# Reshaping a nanobody against mosquito ferritin

The surface covered by this nanobody is a largely helical patch of *Aedes aegypti* ferritin, where acidic and hydrophobic side chains lie together beside a loop. All structures and outcomes described here come from computation, and none has been checked by experiment.

Target sequence: MRPFFFFGVIAILLIYQETTRAQISEGELTDTPFFSRDCLAALHRQIVIHFDSSILYLKFAAYFAQETIDLPGFEKFFFHAADEEREKGIQLIEYALLRNLDPMDTNNFNLNYVYEMPHGLSGENALRVAIDQQNKVTKRLSELIKVCKEGNSDFYLGNHMGGDYLYMQHVKLRELDDRLNQLRQLMSVSRFGEFLYDKDHM

Starting nanobody: QVQLQESGGGLVQAGGSLRLSCAASGNTFGIRPMGWYRQAPGKEREFVAAITTIGITKYADSVKGRFTISRDNAKNTVYLQMNSLKPEDTAVYYCASLLLDYWGQGTQVTVSS

Here is the predicted structure of the unmutated complex.
């Protein structure tokens, strides 16, 4: 007898006749009857902005990896930043799957990264753009928290997960601000400041 | 491709404890949300517990307070600690990838009176 069944994945991938699968789902799998469409849409937008941010930072890493640019400190920093954003996007997808929610809006899942790279992107400009992007992520997260707490749509998402992610945003923004200020200070005393910062401090 | 191997099943007296393990390998994306299911003879497979990579958990009502799901991300292993076992917990327990529809072979848990 084959022990193989698809029931554990049905809620995630392909439930055409979900009514016959109600016995797979206990109270926790159906304990979000009040999950509002606004909260779900905010969750979808949050997932997208994390992946958009990941792609942006990956583009920065690729730029700094070029032989003619060769700033491996900035390359490593932005490659890591890209990984962190991708990880947050995936964690939100996992949460949606655990709650038996559609983790993405396939009709509107457009990784629309339209940022035109400045001709001759500097480490300073890359950090400024990253700060701007992370402020957008934080604003979107605050909107998610507000929408999902209102109407008791999803208290765990709005209060516990949102709070942890919001704390992480404040820590990341502080780090970015500190790095930008340090870079500018070094550049003010040396025309090689960007190279030295990349080598010694990134 | 994900490979899942359960272990730790066996025979235990009512009120006893067992710890199941599920060693996972392969596609690291596919093993992020993991769960345990069980199937008693003559019954349909039922959800037991699930866990995300950041430790968010969900339990079936029948096991809340008695079972604890956990994971070690460094070892790609998911655990199910089963305490205060009852004869009604007798089943084959399956580890599953919630994302990619992969299942282990199952491990037998038998709880005697």

Residues are numbered sequentially along each chain, not by an antibody scheme. Every replacement is in the nanobody, and each variant is compared with the parent sequence, the best design up to that point.

## 1. Arg32→Met/Thr53→Tyr/Leu99→Val

Arg32 in CDR1 forms salt bridges with target Glu87 and Glu94. Thr53 in CDR2 hydrogen-bonds to the same Glu94, while Leu99 in CDR3 grazes target Leu97.

Computed binding drops sharply, and no reliable pose emerges. Losing the positive charge and the small hydroxyl side chain beside Glu94 is a plausible cause, though the replacements cannot be judged separately.

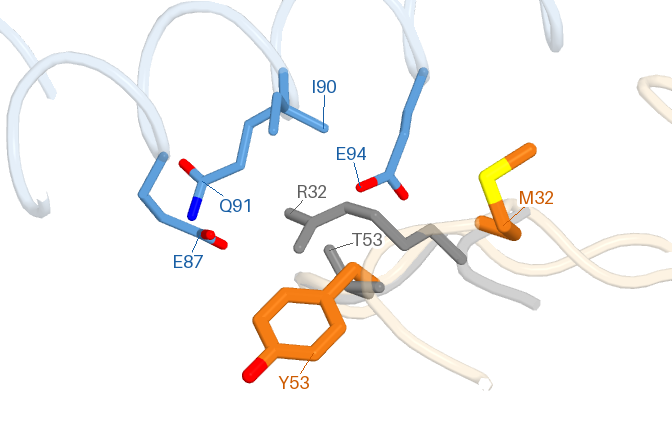
Arg32→Met/Thr53→Tyr overlaid on the parent pose near target Glu87 and Glu94, with old side chains gray, new ones orange and target residues blue. Dashes in these pictures mark polar contacts in a single prediction; a bond that most other predictions lack is treated as absent in the text.

## 2. Ile56→Trp/Asp101→Ile/Tyr102→Val

Ile56 in CDR2 nestles among target Tyr95, Leu98, Tyr156 and Met161. The two CDR3 residues make no lasting contact.

The variant is a much poorer predicted binder, with no well-defined placement. Tryptophan may be too large for this hydrophobic site, or the CDR3 changes may disturb their own loop.

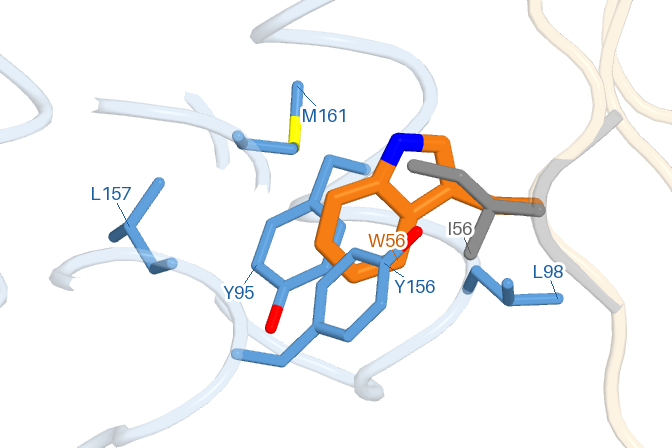
Ile56→Trp overlaid on the parent pose among target Tyr95, Leu98, Tyr156 and Met161.

## 3. Arg32→Asn/Ile54→Leu/Asp101→Tyr

Arg32 pairs with the target's two glutamates, Ile54 in CDR2 rests on target Gln91, and Asp101 has no steady partner.

The modelled interaction gets far weaker and its geometry becomes uncertain. Neutral asparagine cannot form salt bridges, but either accompanying replacement could also be responsible.

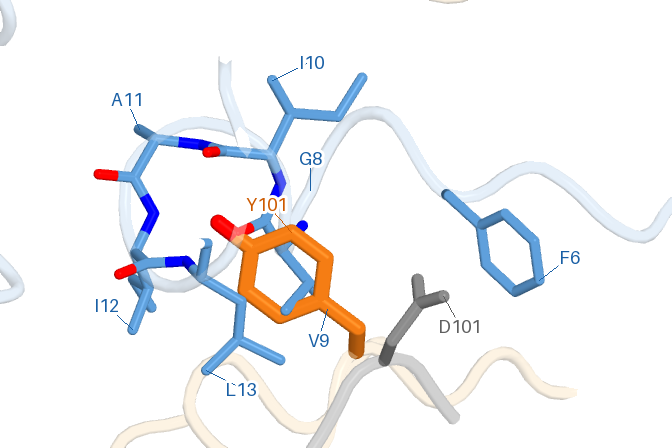
Asp101→Tyr overlaid on the parent pose near target Phe6 and Gly8 through Leu13.

## 4. Thr53→Val/Lys58→Asp/Asp101→Asn

Thr53 hydrogen-bonds to target Glu94, Lys58 in CDR2 lies against target Leu98, and Asp101 lacks a stable contact.

These replacements are predicted to weaken binding greatly, leaving no dependable pose. Valine has threonine's shape without its hydroxyl, and aspartate brings negative charge toward an acidic target loop. Either could be costly.

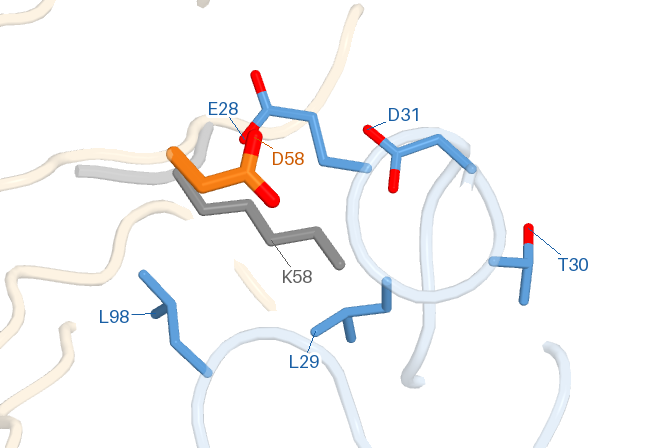
Lys58→Asp overlaid on the parent pose near target Glu28, Asp31 and Leu98.

## 5. Phe29→Leu

Phe29 in CDR1 leans on target Ile90.

Computed binding is essentially unchanged, and the parent is kept. Leucine still reaches Ile90 in a shifted pose, suggesting that this hydrophobic contact does not require an aromatic ring.

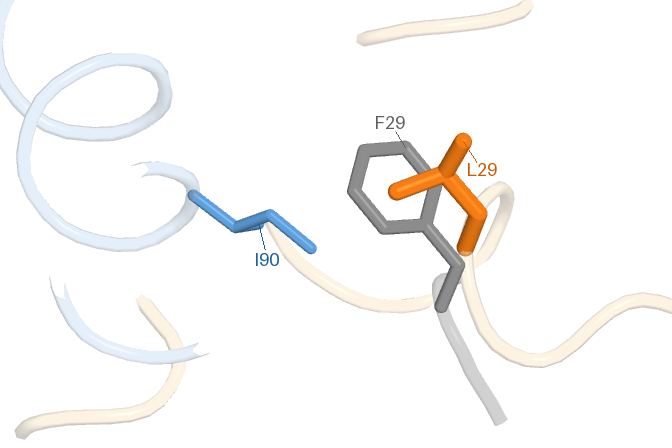
Phe29→Leu beside target Ile90.

## 6. Phe29→Met/Pro33→Tyr/Thr53→Arg

Phe29 touches target Ile90, while Pro33 in CDR1 and Thr53 both meet target Glu94.

Predicted binding falls steeply, and the complex cannot be modelled with confidence. Although arginine complements glutamate in charge, two large side chains may crowd a space previously filled by small ones.

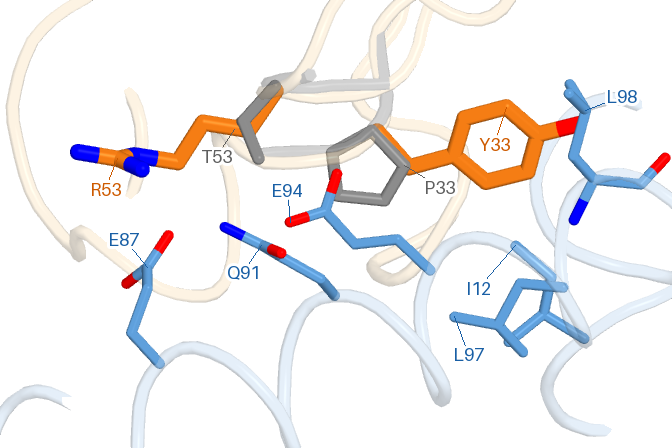
Thr53→Arg/Pro33→Tyr overlaid on the parent pose near target Glu87, Gln91, Glu94 and Leu97.

## 7. Thr52→Ile

Thr52 in CDR2 sits against target Glu94 and Leu98, with no hydrogen bond to either.

The modelled interaction gets stronger, and this variant becomes the parent sequence. The pose shifts, and isoleucine keeps both contacts while also reaching target Tyr95. It retains threonine's β-branching but offers more nonpolar surface, which probably suits the neighboring aromatic ring and leucine.

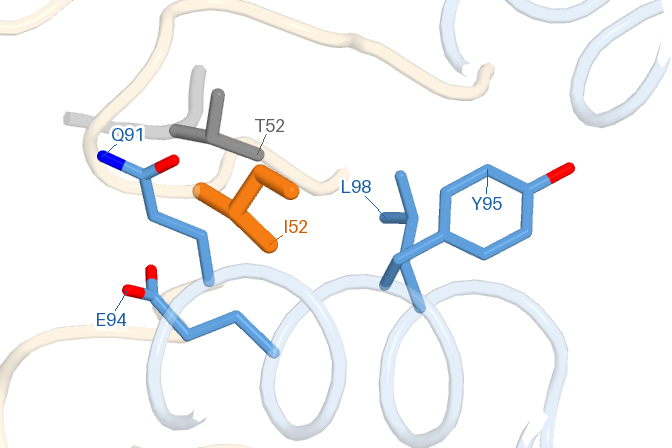
Thr52→Ile beside target Glu94, Tyr95 and Leu98.

## 8. Pro33→Tyr

In the new parent, Pro33 contacts target Leu97.

Tyrosine is predicted to weaken binding severely. It touches both Leu97 and Leu98 of the target, but the nanobody moves: Ile54 loses target Ile24, and Ile56 loses target Met161. The bulky ring apparently gains local contact at the expense of CDR2's fit.

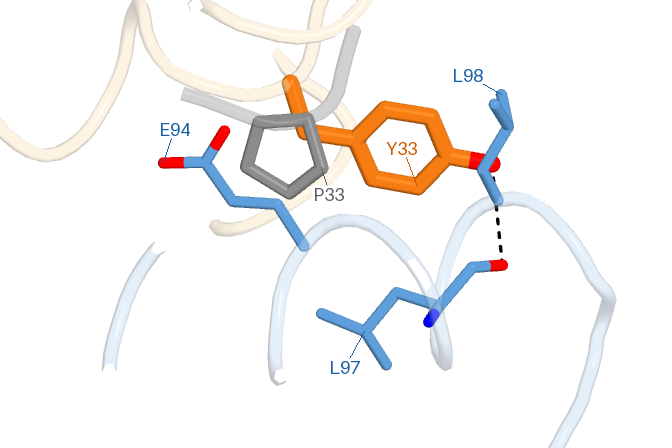
Pro33→Tyr near target Glu94, Leu97 and Leu98.

## 9. Gly55→Pro

Gly55 in CDR2 only brushes target Glu26 and Gly27.

Computed binding goes down a long way, and no convincing pose remains. Such light contacts do not explain the loss. Glycine may allow a backbone turn that proline cannot adopt, so its replacement could misplace the neighboring isoleucines.

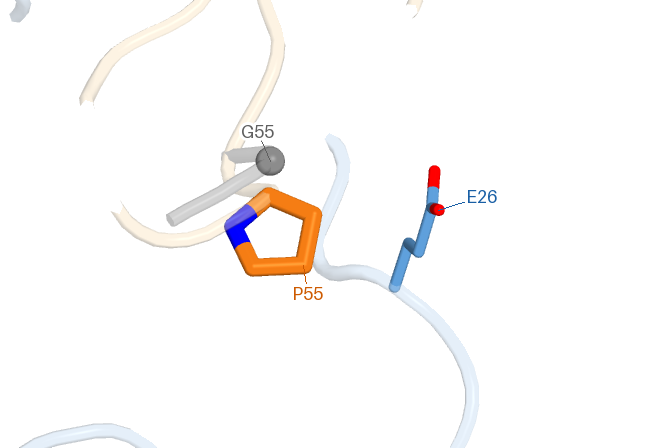
Gly55→Pro beside target Glu26.

## 10. Ala50→Phe/Leu98→Gln/Leu99→Pro

Ala50 in CDR2 lies just within reach of target Leu98. In CDR3, the nanobody's own Leu98 and Leu99 contact target Leu98 and Leu97, respectively.

The result is a far poorer predicted binder whose position is unresolved. Glutamine and proline probably disrupt the leucine-to-leucine packing, and phenylalanine may add crowding.

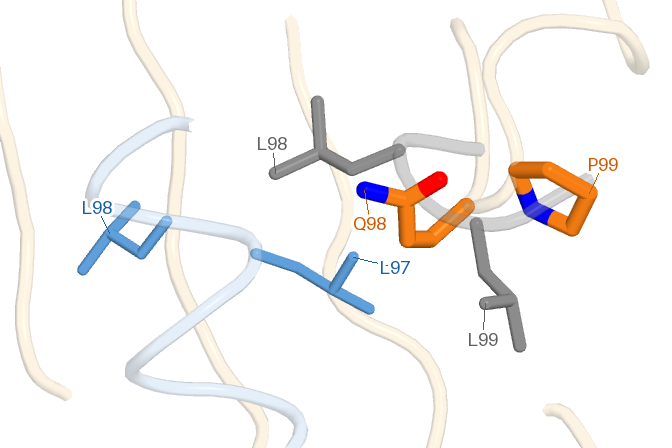
Leu98→Gln/Leu99→Pro overlaid on the parent pose opposite target Leu97 and Leu98.

## 11. Ile54→Leu

Ile54 now touches both Ile24 and Gln91 of the target.

The modelled interaction becomes much weaker, with no trustworthy pose. Leucine is an isomer of isoleucine, so shape is the likely issue. This replacement may also have been enough to account for the loss in variant 3.

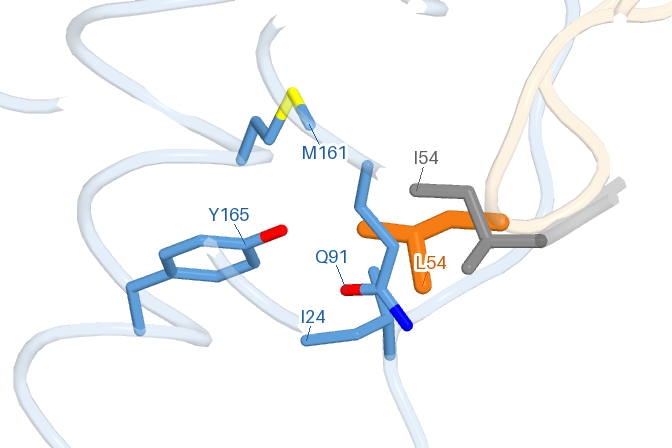
Ile54→Leu overlaid on the parent pose near target Ile24, Gln91 and Met161.

## 12. Ile52→Leu

Ile52 fits against target Glu94, Tyr95 and Leu98.

Computed binding declines heavily, and the nanobody has no clear placement. Hydrophobicity alone seems insufficient here. Threonine and isoleucine both branch at the β-carbon, whereas leucine branches farther out and may fit the helix badly.

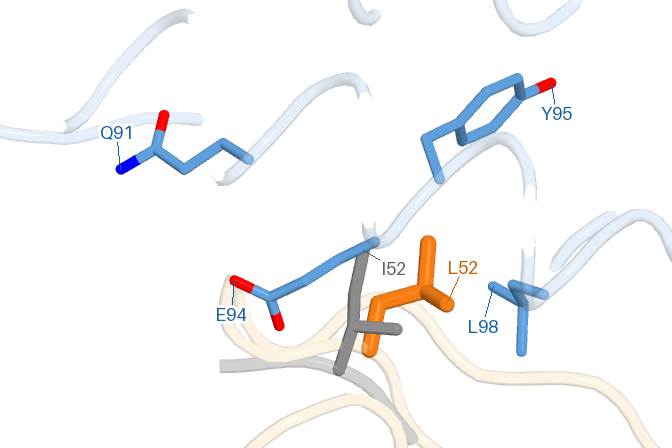
Ile52→Leu overlaid on the parent pose against target Glu94, Tyr95 and Leu98.

## 13. Ile51→Tyr/Ile52→Glu/Gly55→Tyr

Within CDR2, Ile51 skims target Leu98, Ile52 contacts target Glu94, Tyr95 and Leu98, and Gly55 borders the target loop.

This combination is predicted to weaken binding drastically and yields no credible pose. Glutamate would put a charge into a hydrophobic contact next to acidic Glu94, while the tyrosines could distort CDR2.

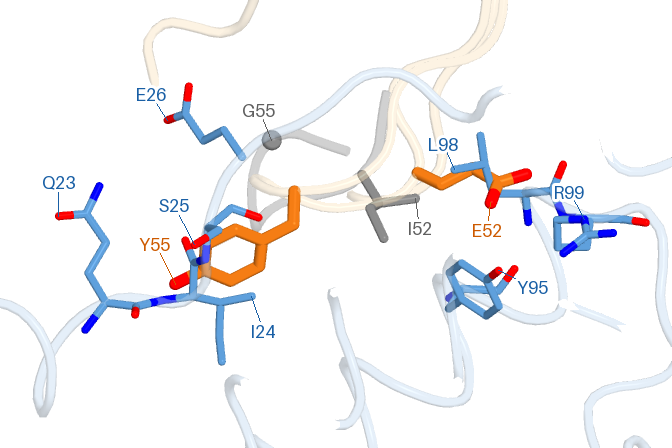
Ile52→Glu/Gly55→Tyr overlaid on the parent pose near target Glu26, Tyr95 and Leu98.

## 14. Pro33→Ala/Thr53→Ser/Asp101→Asn

Pro33 rests on target Leu97. Thr53 packs against target Glu94 and hydrogen-bonds to it through backbone and side chain, while Asp101 has no regular partner.

Computed binding goes up, and all three replacements enter the parent sequence. In the shifted pose, Ser53 keeps both hydrogen bonds, Ala33 and Leu99 contact target Glu94, and Asn101 remains unengaged. Smaller side chains may let the nanobody settle better around the glutamate, although no single replacement can be credited.

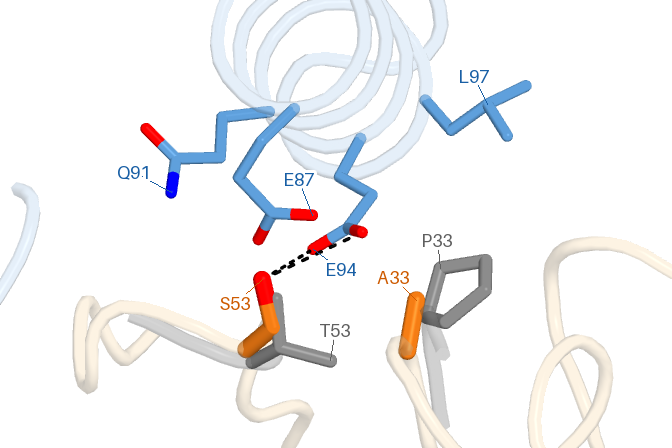
Thr53→Ser/Pro33→Ala near target Glu94 and Leu97.

## 15. Ile31→Ser/Met34→Leu/Tyr59→Phe

Ile31 and Met34 in CDR1 make no persistent target contact. Tyr59 in CDR2 lies against target Glu28.

This variant is a better predicted binder and becomes the parent. Phe59 keeps the Glu28 contact, so the hydroxyl appears dispensable, and Ile56 gains target Leu29. Ser31 and Leu34 still have no steady partners. The effect may be indirect, and the contacts do not reveal which replacement produces it.

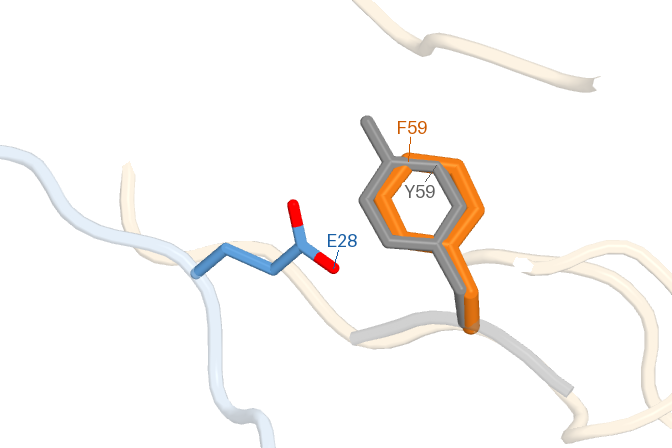
Tyr59→Phe beside target Glu28.

## 16. Phe29→Met/Ile54→Met/Lys58→Asp

Phe29 contacts target Ile90, and Ile54 contacts target Ile24 and Gln91. Lys58 lies along target Leu29 and Leu98, hydrogen-bonding to the latter's backbone.

The modelled interaction gets weaker, so the parent stays. Met29 keeps Ile90, Met54 trades Ile24 for Met161, and Asp58 retains only its packing on Leu98. As the pose shifts, Ile56 loses target Leu29 and Thr57 loses its hydrogen bonds to target Gly27. A looser hold on the target loop probably explains the decline, perhaps partly through repulsion of aspartate.

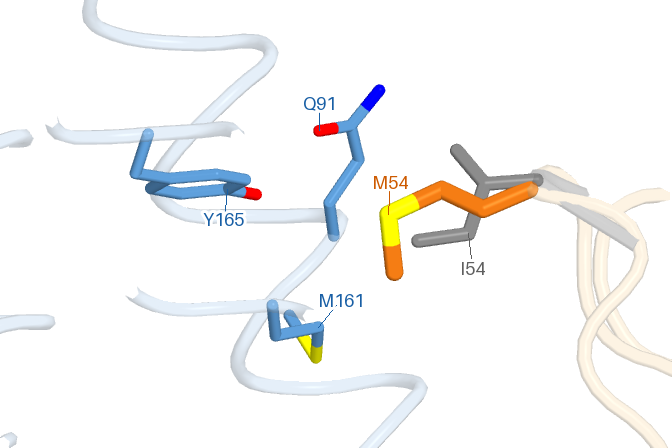
Ile54→Met near target Gln91, Met161 and Tyr165, with the parent overlaid on the new pose.

## The resulting design

Variant 15 is the best overall, with a confidently modelled interface and far stronger predicted binding than the starting nanobody. It carries Ile31→Ser/Pro33→Ala/Met34→Leu/Thr52→Ile/Thr53→Ser/Tyr59→Phe/Asp101→Asn.

Final nanobody: QVQLQESGGGLVQAGGSLRLSCAASGNTFGSRALGWYRQAPGKEREFVAAIISIGITKFADSVKGRFTISRDNAKNTVYLQMNSLKPEDTAVYYCASLLLNYWGQGTQVTVSS

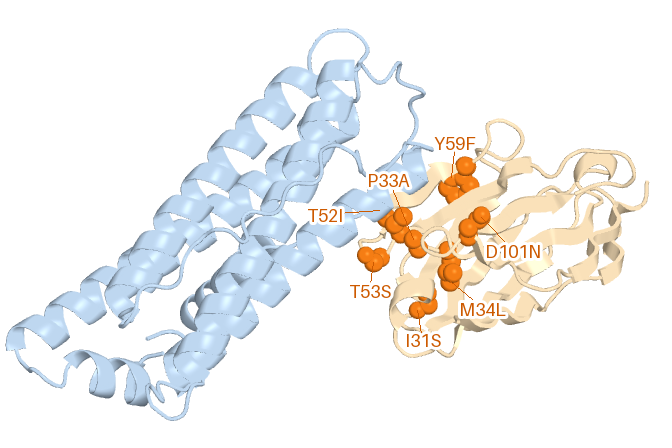
The final complex, with ferritin pale blue, the nanobody pale orange and side chains that differ from the start as orange spheres.

## What this surface asks of a binder

Around target Glu94, the predictions favor a positive charge and small side chains. Arg32 bridges target Glu87 and Glu94, a compact hydroxyl residue at position 53 supplies hydrogen bonds, and position 33 stays small.

The hydrophobic contacts favor particular shapes. Isoleucine does best at position 52, against target Tyr95 and Leu98, and at position 54, against target Ile24 and Gln91. Ile56 reaches target Leu29, Leu98, Tyr156 and Met161, while the CDR3 leucines cover target Leu97. Position 29 accepts phenylalanine or leucine. Along the target loop, the best model keeps Gly55, backbone hydrogen bonds from Thr57, the long side chain of Lys58 and a ring at position 59.

The predictions argue most directly against tyrosine at 33, proline at 55 and leucine at 52 or 54, each tested alone. Removing Arg32, enlarging residue 53 or 56, and placing acids at 52 or 58 also look unfavorable, though that evidence comes only from combined replacements.